# Fitting a helical minibinder to NusB

NusB is a bacterial transcription antitermination protein, here from Shewanella oneidensis. The site in question is a mostly helical surface with adjoining loops, and a 65-residue minibinder lays two helices across it.

Target sequence: MKPSERRKARRLAVQAIYSWQLSGNNIADVEHEFLTEQSLDGVDVAYFRELFAGVATKKTQLDELIIPHLDRPIDEVSPVEKAIVRLAAYELTFRKDVPFKVAINEAIELAKAFGADESHKFVNGLLDKLVARK

Starting binder: DSDRDEENEEVFRFFAKMFRRFFRKYAKALRSNKKGNGKDSKKLRRIFAEFREHFRAWLRAMLRN

A model of the two together, with the target as the first chain:
Amino acid sequence: MKPSERRKARRLAVQAIYSWQLSGNNIADVEHEFLTEQSLDGVDVAYFRELFAGVATKKTQLDELIIPHLDRPIDEVSPVEKAIVRLAAYELTFRKDVPFKVAINEAIELAKAFGADESHKFVNGLLDKLVARK
Amino acid sequence: DSDRDEENEEVFRFFAKMFRRFFRKYAKALRSNKKGNGKDSKKLRRIFAEFREHFRAWLRAMLRN
């Protein structure tokens, strides 16, 4: 499996997570939509499916890791920033084959692509605090 | 930069799609005479802001050509 294929999987996963957060639709229905309506060229599809389903099924656990490090209520975090940090927290917690520096750097790049001008600073600061905990 | 232009278009299309979906849901809730929901209005504004930001980026790429 190639890093570029995982990068594309993360890009697709952040979109699926954002869509799911917005709609509240069934996890399987959101996944099916992305698998049938998006280009999968160069995508590690198994990794996309794990990231999306993993975040959606473990949202409460991931939020418990994130919330202590927020400077504001989670409802005041932008929806795209929430999706990115939930994805990154999932990789940091459950994907031991992903070095923590890779997970953080990929999240910063997602924030640059999908977020506002300052989103990558927020994401970086939050994830640094998260990995600094025991 | 055609790679950056394609990326901007992809992201813009994604946020446009999400804005339309949430707006339809919000409008449907209002028509069904459901209790007003301040969280939905705030969420809609944030989604629109994300769409607008990426629309501007896409537009800049289009005007460069």

At the outset, binder helix 1 runs past NusB's Arg11, Tyr18 and Glu33, while helix 2 reaches its Pro79, Val80 and Ala116. Every structure and outcome here is computed, with no measured affinity behind it. A script chooses the mutations, and each variant is built on and compared with the incumbent, the best design so far.

## Where the two helices meet NusB

What does K17R+E50Q+F51I do to the starting binder?

Result: The variant is predicted to bind more tightly and becomes the incumbent. Binder position 17 trades salt bridges with NusB's Glu33 and Glu37 for hydrogen bonds to its Gln15 and Gln38. Position 50 gives up hydrogen bonds to target Tyr18 and the Val80 backbone, joining the new Ile51 against target Leu22. The binder shifts, and its Phe14 takes over from Phe15 against NusB's Phe114. Removing a charge near nonpolar groups may help, but no mutation can be credited alone.

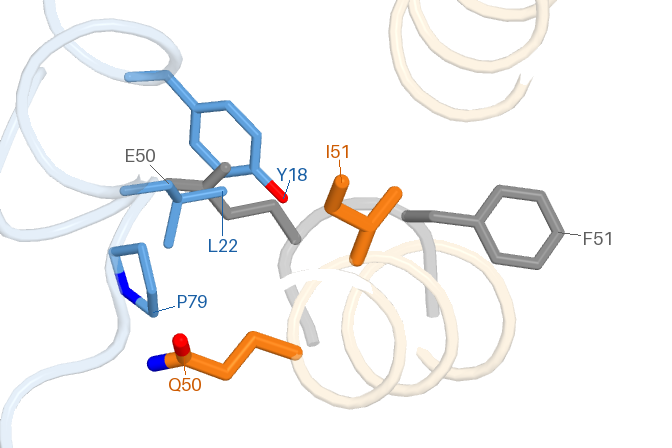
E50Q+F51I near NusB's Tyr18, Leu22 and Pro79, with the old binder laid onto the new pose, old side chains gray, new ones orange and target residues blue. Throughout, dashed lines are the polar contacts of just the one model drawn; a bond that most other predictions lack is treated as absent in the text.

How does R17M+F22L+H54M compare?

Result: It is predicted to bind far more weakly, and cannot be placed reliably on NusB. In the incumbent, binder His54 hydrogen-bonds to target Tyr18 and the Phe114 backbone, and binder Phe22 rests on target Ser23. Methionine can reproduce neither the histidine's bonds nor those of Arg17, a plausible cost.

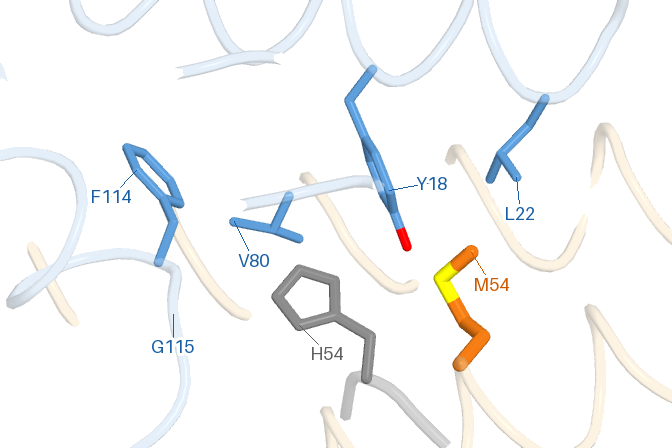
H54M among NusB's Tyr18, Val80 and Phe114.

What happens with E7R+F14K+R64K?

Result: The set is predicted to be very harmful, leaving no dependable model of the complex. Binder Phe14 normally lies against NusB's Gln15, Tyr18 and Phe114, so lysine would bring a charge into an aromatic patch. The new Arg7 might also repel target Arg11, while Lys64 retains the charge that pairs with target Asp117.

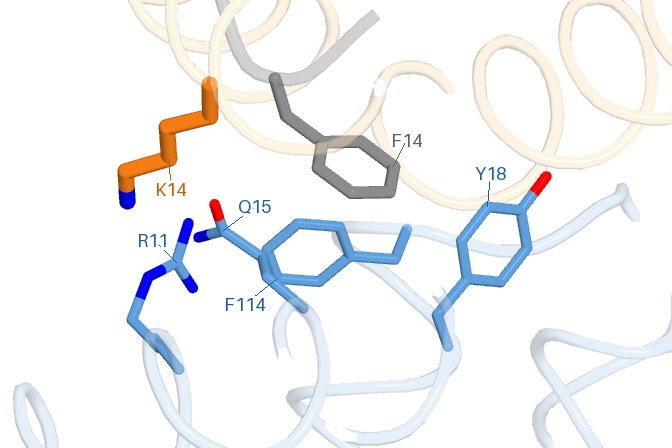
F14K beside NusB's Gln15, Tyr18 and Phe114, with the variant laid onto the earlier pose.

## Along helix 1

Where does R17Y+M18V+A61L lead?

Result: This variant is predicted to bind more weakly and is dropped. Binder Tyr17 meets NusB's Phe34 but lacks arginine's hydrogen bonds, and the shorter Val18 reaches target Tyr18 but no longer Ser19. Binder Lys43 also loses its bond to the target's Ser23 backbone. Leu61 keeps the same partners as alanine, so the helix 1 mutations look the likelier cause.

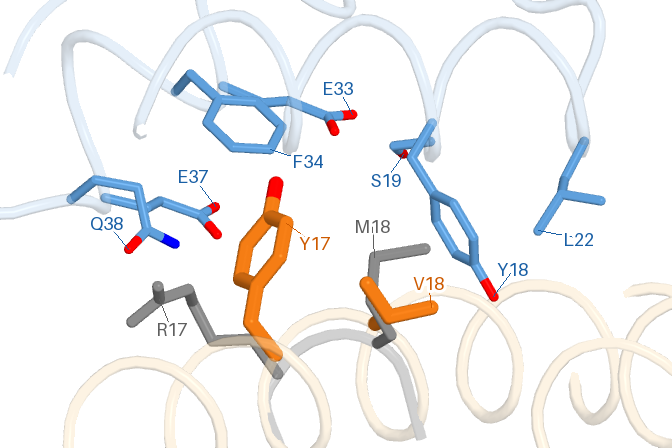
R17Y+M18V facing NusB's Tyr18, Ser19, Phe34 and Gln38.

And what of E7I+R21K?

Result: The pair is predicted to be helpful, and both carry forward. Binder Ile7 settles against NusB's Arg11, which glutamate only grazed; an arginine's carbon stem can offer useful nonpolar surface. Binder Lys21 keeps the salt bridge to target Glu33, loses the one to Glu37 and adds a hydrogen bond to Ser19. Either mutation could account for the gain.

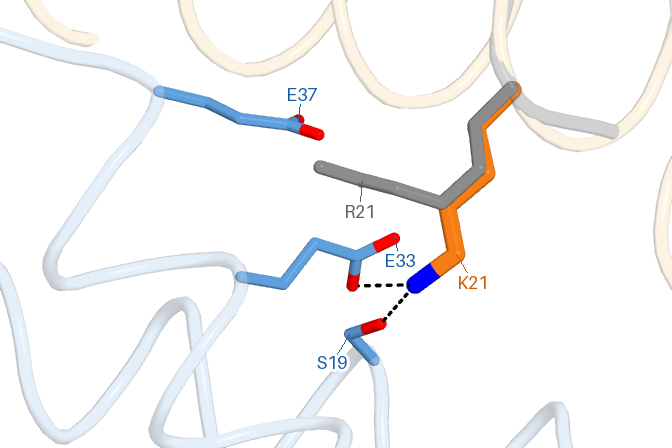
R21K with NusB's Ser19, Glu33 and Glu37.

What is the effect of M18F+K43R?

Result: Predicted binding weakens, so the incumbent stays. Binder Phe18 adds contact with NusB's Leu22, but Arg43 forfeits the backbone bond to target Ser23. Binder Phe14 also parts from target Phe114, and binder Lys21 loses its bond to Ser19. The rigid ring may gain its extra contact at its neighbours' expense.

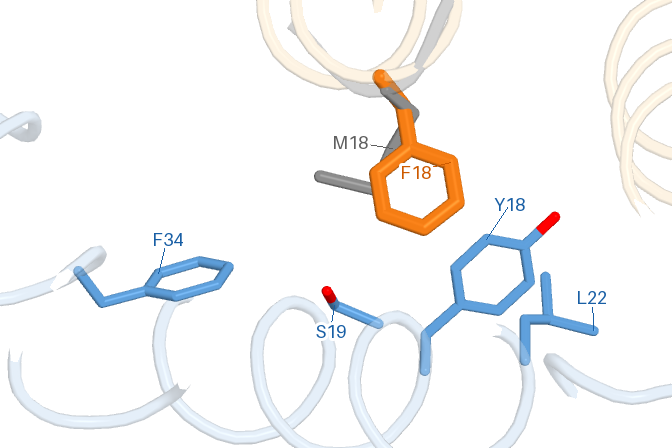
M18F against NusB's Tyr18, Ser19 and Leu22.

How does the binder take R4Y+M18W+F22E?

Result: It is predicted to bind much more weakly, with no trustworthy arrangement on the target. Binder Arg4 is peripheral, so suspicion falls on the other two positions. Tryptophan may be too bulky for methionine's place on NusB's Tyr18 and Ser19, and glutamate substitutes a charge for the ring covering target Ser23.

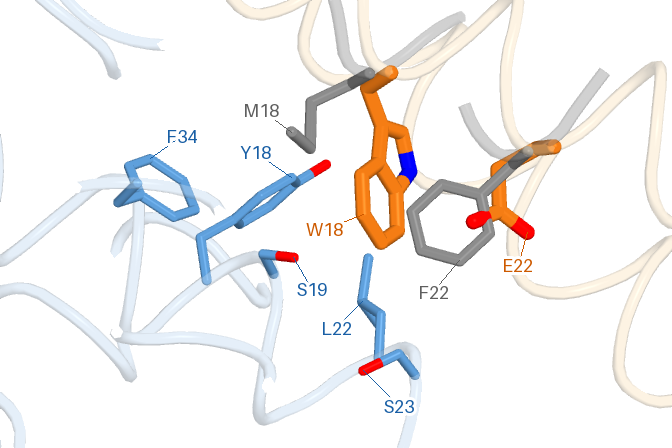
M18W+F22E near NusB's Tyr18, Ser19, Leu22 and Ser23.

What follows from R4F+K21G+I51P?

Result: These mutations are predicted to be severely harmful, and the binder's placement becomes uncertain. Glycine removes the side chain that links to NusB's Ser19 and Glu33, while proline replaces the isoleucine on its Leu22. Both residues also tend to destabilize helices, so the binder's own fold may suffer.

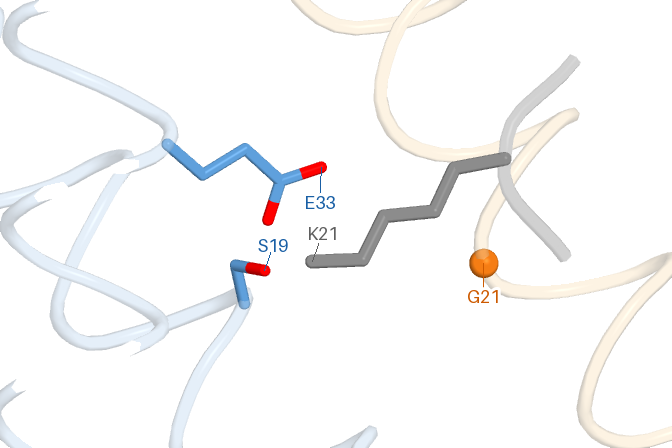
K21G opposite NusB's Ser19 and Glu33.

## Around NusB's Tyr18 and Phe114

What does F14S+A57L change?

Result: Predicted binding falls sharply, and no convincing complex emerges. Serine is too small to span NusB's Gln15, Tyr18 and Phe114 as binder Phe14 does. Leu57 adds bulk where alanine just brushes target Ala116, which could contribute too.

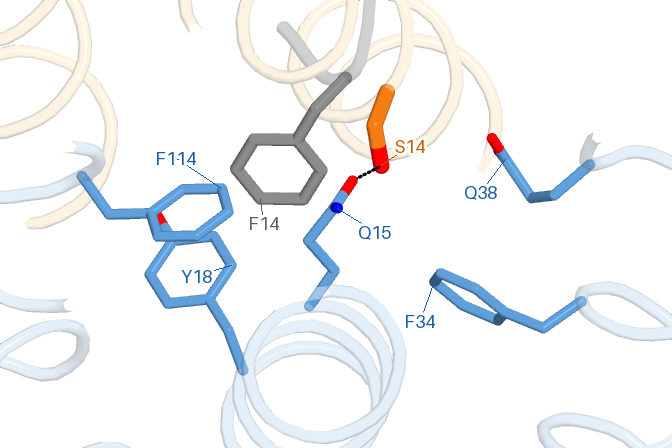
F14S amid NusB's Gln15, Tyr18 and Phe114.

How does F14E+K43M+Q50M fare?

Result: The variant is predicted to bind far more weakly, without a reliable position on NusB. Binder Met43 cannot make lysine's bond to the target's Ser23 backbone, and Met50 alters a contact with target Leu22. Still, lysine, serine and glutamate at binder position 14 all accompany large losses, suggesting that this patch needs a substantial nonpolar side chain.

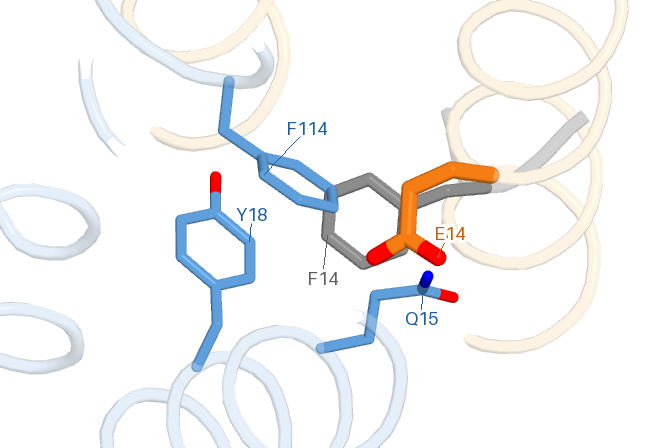
F14E by NusB's Gln15, Tyr18 and Phe114, with the variant superimposed on the earlier pose.

What comes of R4Q+V11L+I51V?

Result: The combination is predicted to be harmful and is set aside. Binder Leu11 reaches NusB's Ala113 as well as Phe114, Val51 still meets its Leu22, and Gln4 has no steady partner. The binder moves, however: its Phe15 replaces Phe14 on target Phe114, its Ile47 leaves target Leu22, and its Lys21 loses the Ser19 bond. Modest changes in size may be enough to reseat the helices.

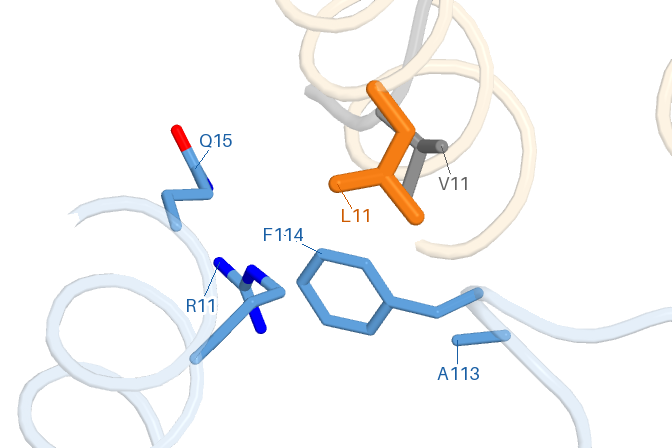
V11L next to NusB's Ala113 and Phe114.

What about M18F+R64K?

Result: It is predicted to bind more weakly. Both new side chains keep their predecessors' partners, yet binder Phe22 slips off target Ser23, and binder Lys21 exchanges its Ser19 bond for a salt bridge with target Glu37. Both M18F variants lose that hydrogen bond, which implicates the ring, although it is never tested alone.

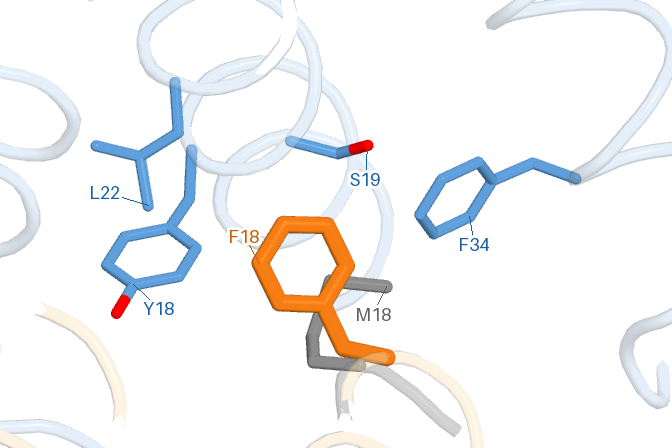
M18F alongside NusB's Tyr18, Ser19 and Phe34.

## Helix 2 and the edges of the site

How does I7L+E10D+H54Y turn out?

Result: The trio is predicted to be very harmful, and its contacts cannot be assigned with confidence. Binder Glu10 normally forms a salt bridge with NusB's Arg11 and a hydrogen bond to its Gln15, which the shorter aspartate may struggle to reach. Leu7 reshapes another contact with Arg11, and tyrosine may crowd histidine's space beside target Tyr18 and Val80.

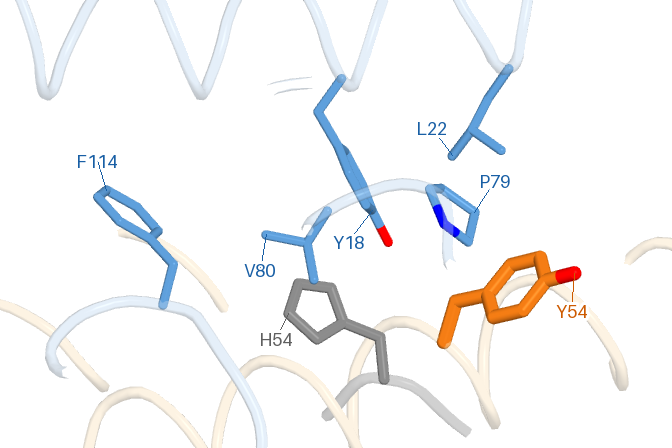
H54Y near NusB's Tyr18, Val80 and Phe114, with the variant placed on the earlier pose.

What does H54D+A61S bring?

Result: This variant is predicted to bind more tightly and takes over as incumbent. Binder Asp54 keeps the hydrogen bond to NusB's Tyr18 and the contact with its Val80, though the bond to the Phe114 backbone goes. Binder Ser61 stays against target Ala116 and Asp117 and adds a hydrogen bond to the latter, while binder Gln50 gains contact with target Pro79. Compact polar groups seem to suit both spots, but their contributions cannot be separated.

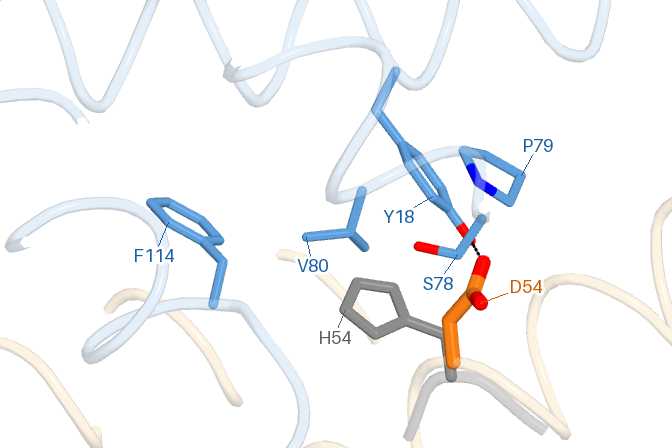
H54D with NusB's Tyr18, Pro79, Val80 and Phe114.

Does G38S+K43R+F48L make a difference?

Result: The set is predicted to be helpful, and all three mutations are kept. Binder positions 38, in the loop, and 48, in helix 2, have no lasting contact with NusB before or after. Arg43 only skims target Ser23, where lysine made a backbone hydrogen bond. The contacts do not explain this gain.

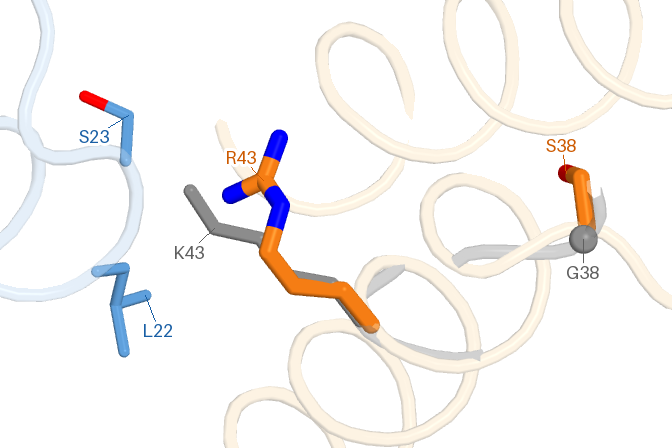
K43R+G38S, shown with NusB's Leu22 and Ser23.

How does the interface respond to F22M+W58F?

Result: Predicted binding is weaker, and the incumbent stands. Binder Phe58 still lies against NusB's Phe114 but lacks the ring NH through which tryptophan bonds to the target's Ala113 backbone. Binder Met22 hardly reaches target Ser23. The binder's Arg17 and Lys21 also lose their bonds to target Gln15 and Ser19, and a new contact between binder Phe15 and target Val80 apparently does not compensate.

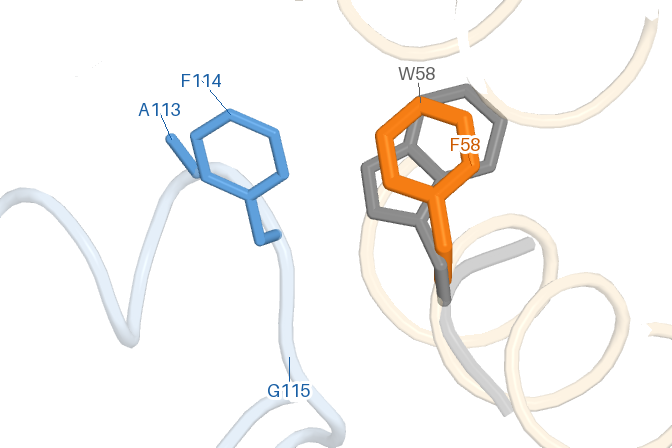
W58F beside NusB's Ala113, Phe114 and Gly115.

What is the outcome of D5R+R45S?

Result: The pair is predicted to be harmless but no real improvement, so it is not adopted. Neither binder position engages NusB consistently with either side chain, which probably explains why their charges matter so little.

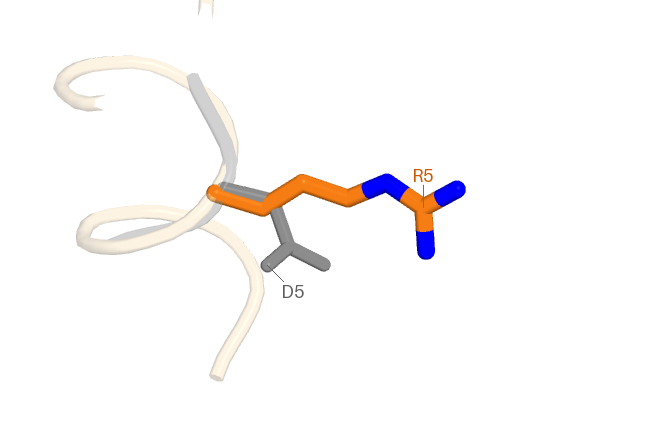
D5R on the binder, with no target residue near enough to draw.

Where does F22Y+D54E+R64K land?

Result: It is predicted to bind more weakly. Binder Glu54 touches NusB's Tyr18, Pro79 and Val80 but loses the hydrogen bond to Tyr18, perhaps because the extra carbon misplaces its carboxylate. Binder Tyr22 makes only glancing contact around target Ser23, and binder Lys21 loses its Ser19 bond. Lys64 preserves the salt bridge to target Asp117.

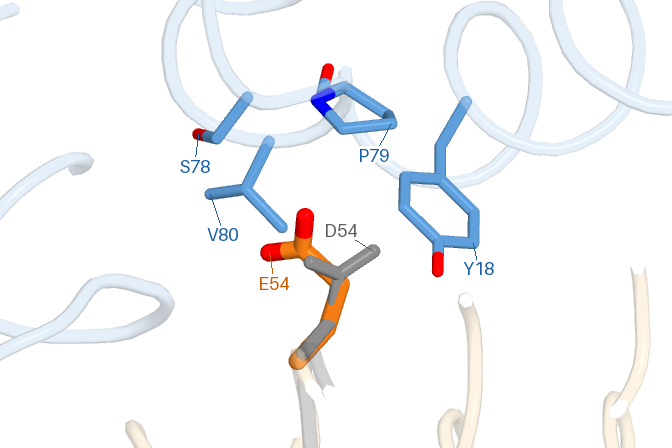
D54E among NusB's Tyr18, Pro79 and Val80.

What happens with F22K+K25R+D54M?

Result: The mutations are predicted to be strongly harmful, with no credible bound arrangement. Binder Met54 cannot replace aspartate's hydrogen bond to NusB's Tyr18, and Lys22 removes the ring from target Ser23. Binder position 25 has only marginal contact with target Asn25 in the incumbent, making it a less likely cause.

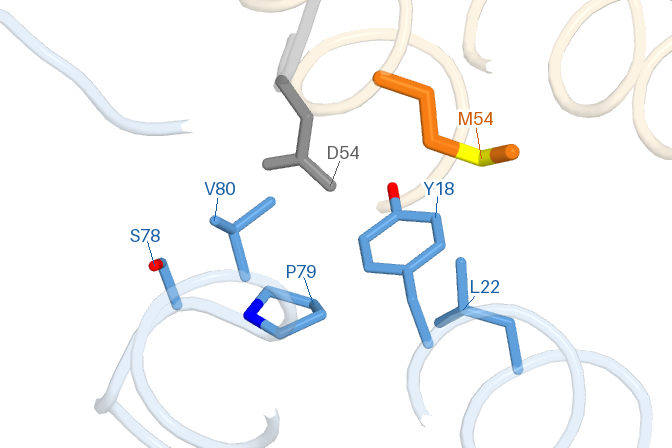
D54M facing NusB's Tyr18, Pro79 and Val80.

## What NusB wants from a binder

The best design overall emerges from the G38S+K43R+F48L step and also carries K17R+E50Q+F51I, E7I+R21K and H54D+A61S. It is predicted to bind far more tightly than the starting binder, with a confidently modelled interface.

Final binder: DSDRDEINEEVFRFFARMFRKFFRKYAKALRSNKKGNSKDSKRLRRILAQIREDFRAWLRSMLRN

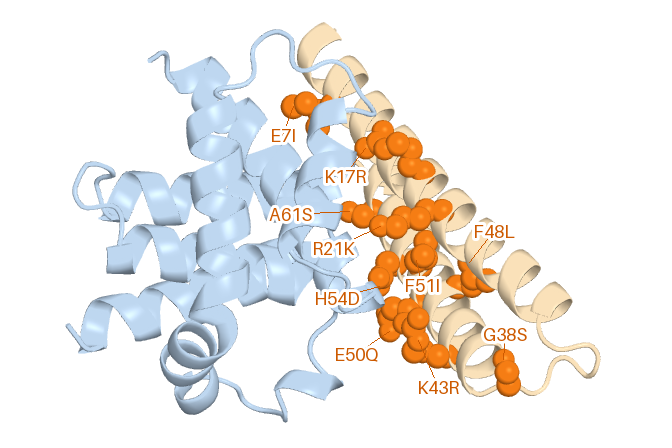
The final complex, with NusB pale blue, the binder pale orange and side chains that differ from the start as orange spheres.

Because mutations always arrive in groups, preferences at single positions are inferences. At the centre, the predictions favor nonpolar cover for NusB's Tyr18, Leu22 and Phe114. The binder supplies it with an aromatic Phe14, a flexible Met18 and the branched Val11, Ile47 and Ile51, with Gln50 alongside. Its Phe22 covers target Ser23, and its Trp58 combines packing with a backbone hydrogen bond.

Around that core, they favor polar side chains of suitable reach. On helix 1, Glu10 pairs with target Arg11, which binder Ile7 also rests against; Arg17 bonds to target Gln15, and Lys21 links target Ser19 and Glu33. On helix 2, a short hydrogen-bonding residue at position 54 meets target Tyr18, while Ser61 and Arg64 engage target Asp117.

The predictions argue against small polar or charged residues at binder position 14, rings or valine at 18, replacing phenylalanine at 22, long or bulky side chains at 54, and glycine or proline at helical contact positions. An added contact is a poor bargain when it unseats those already in place.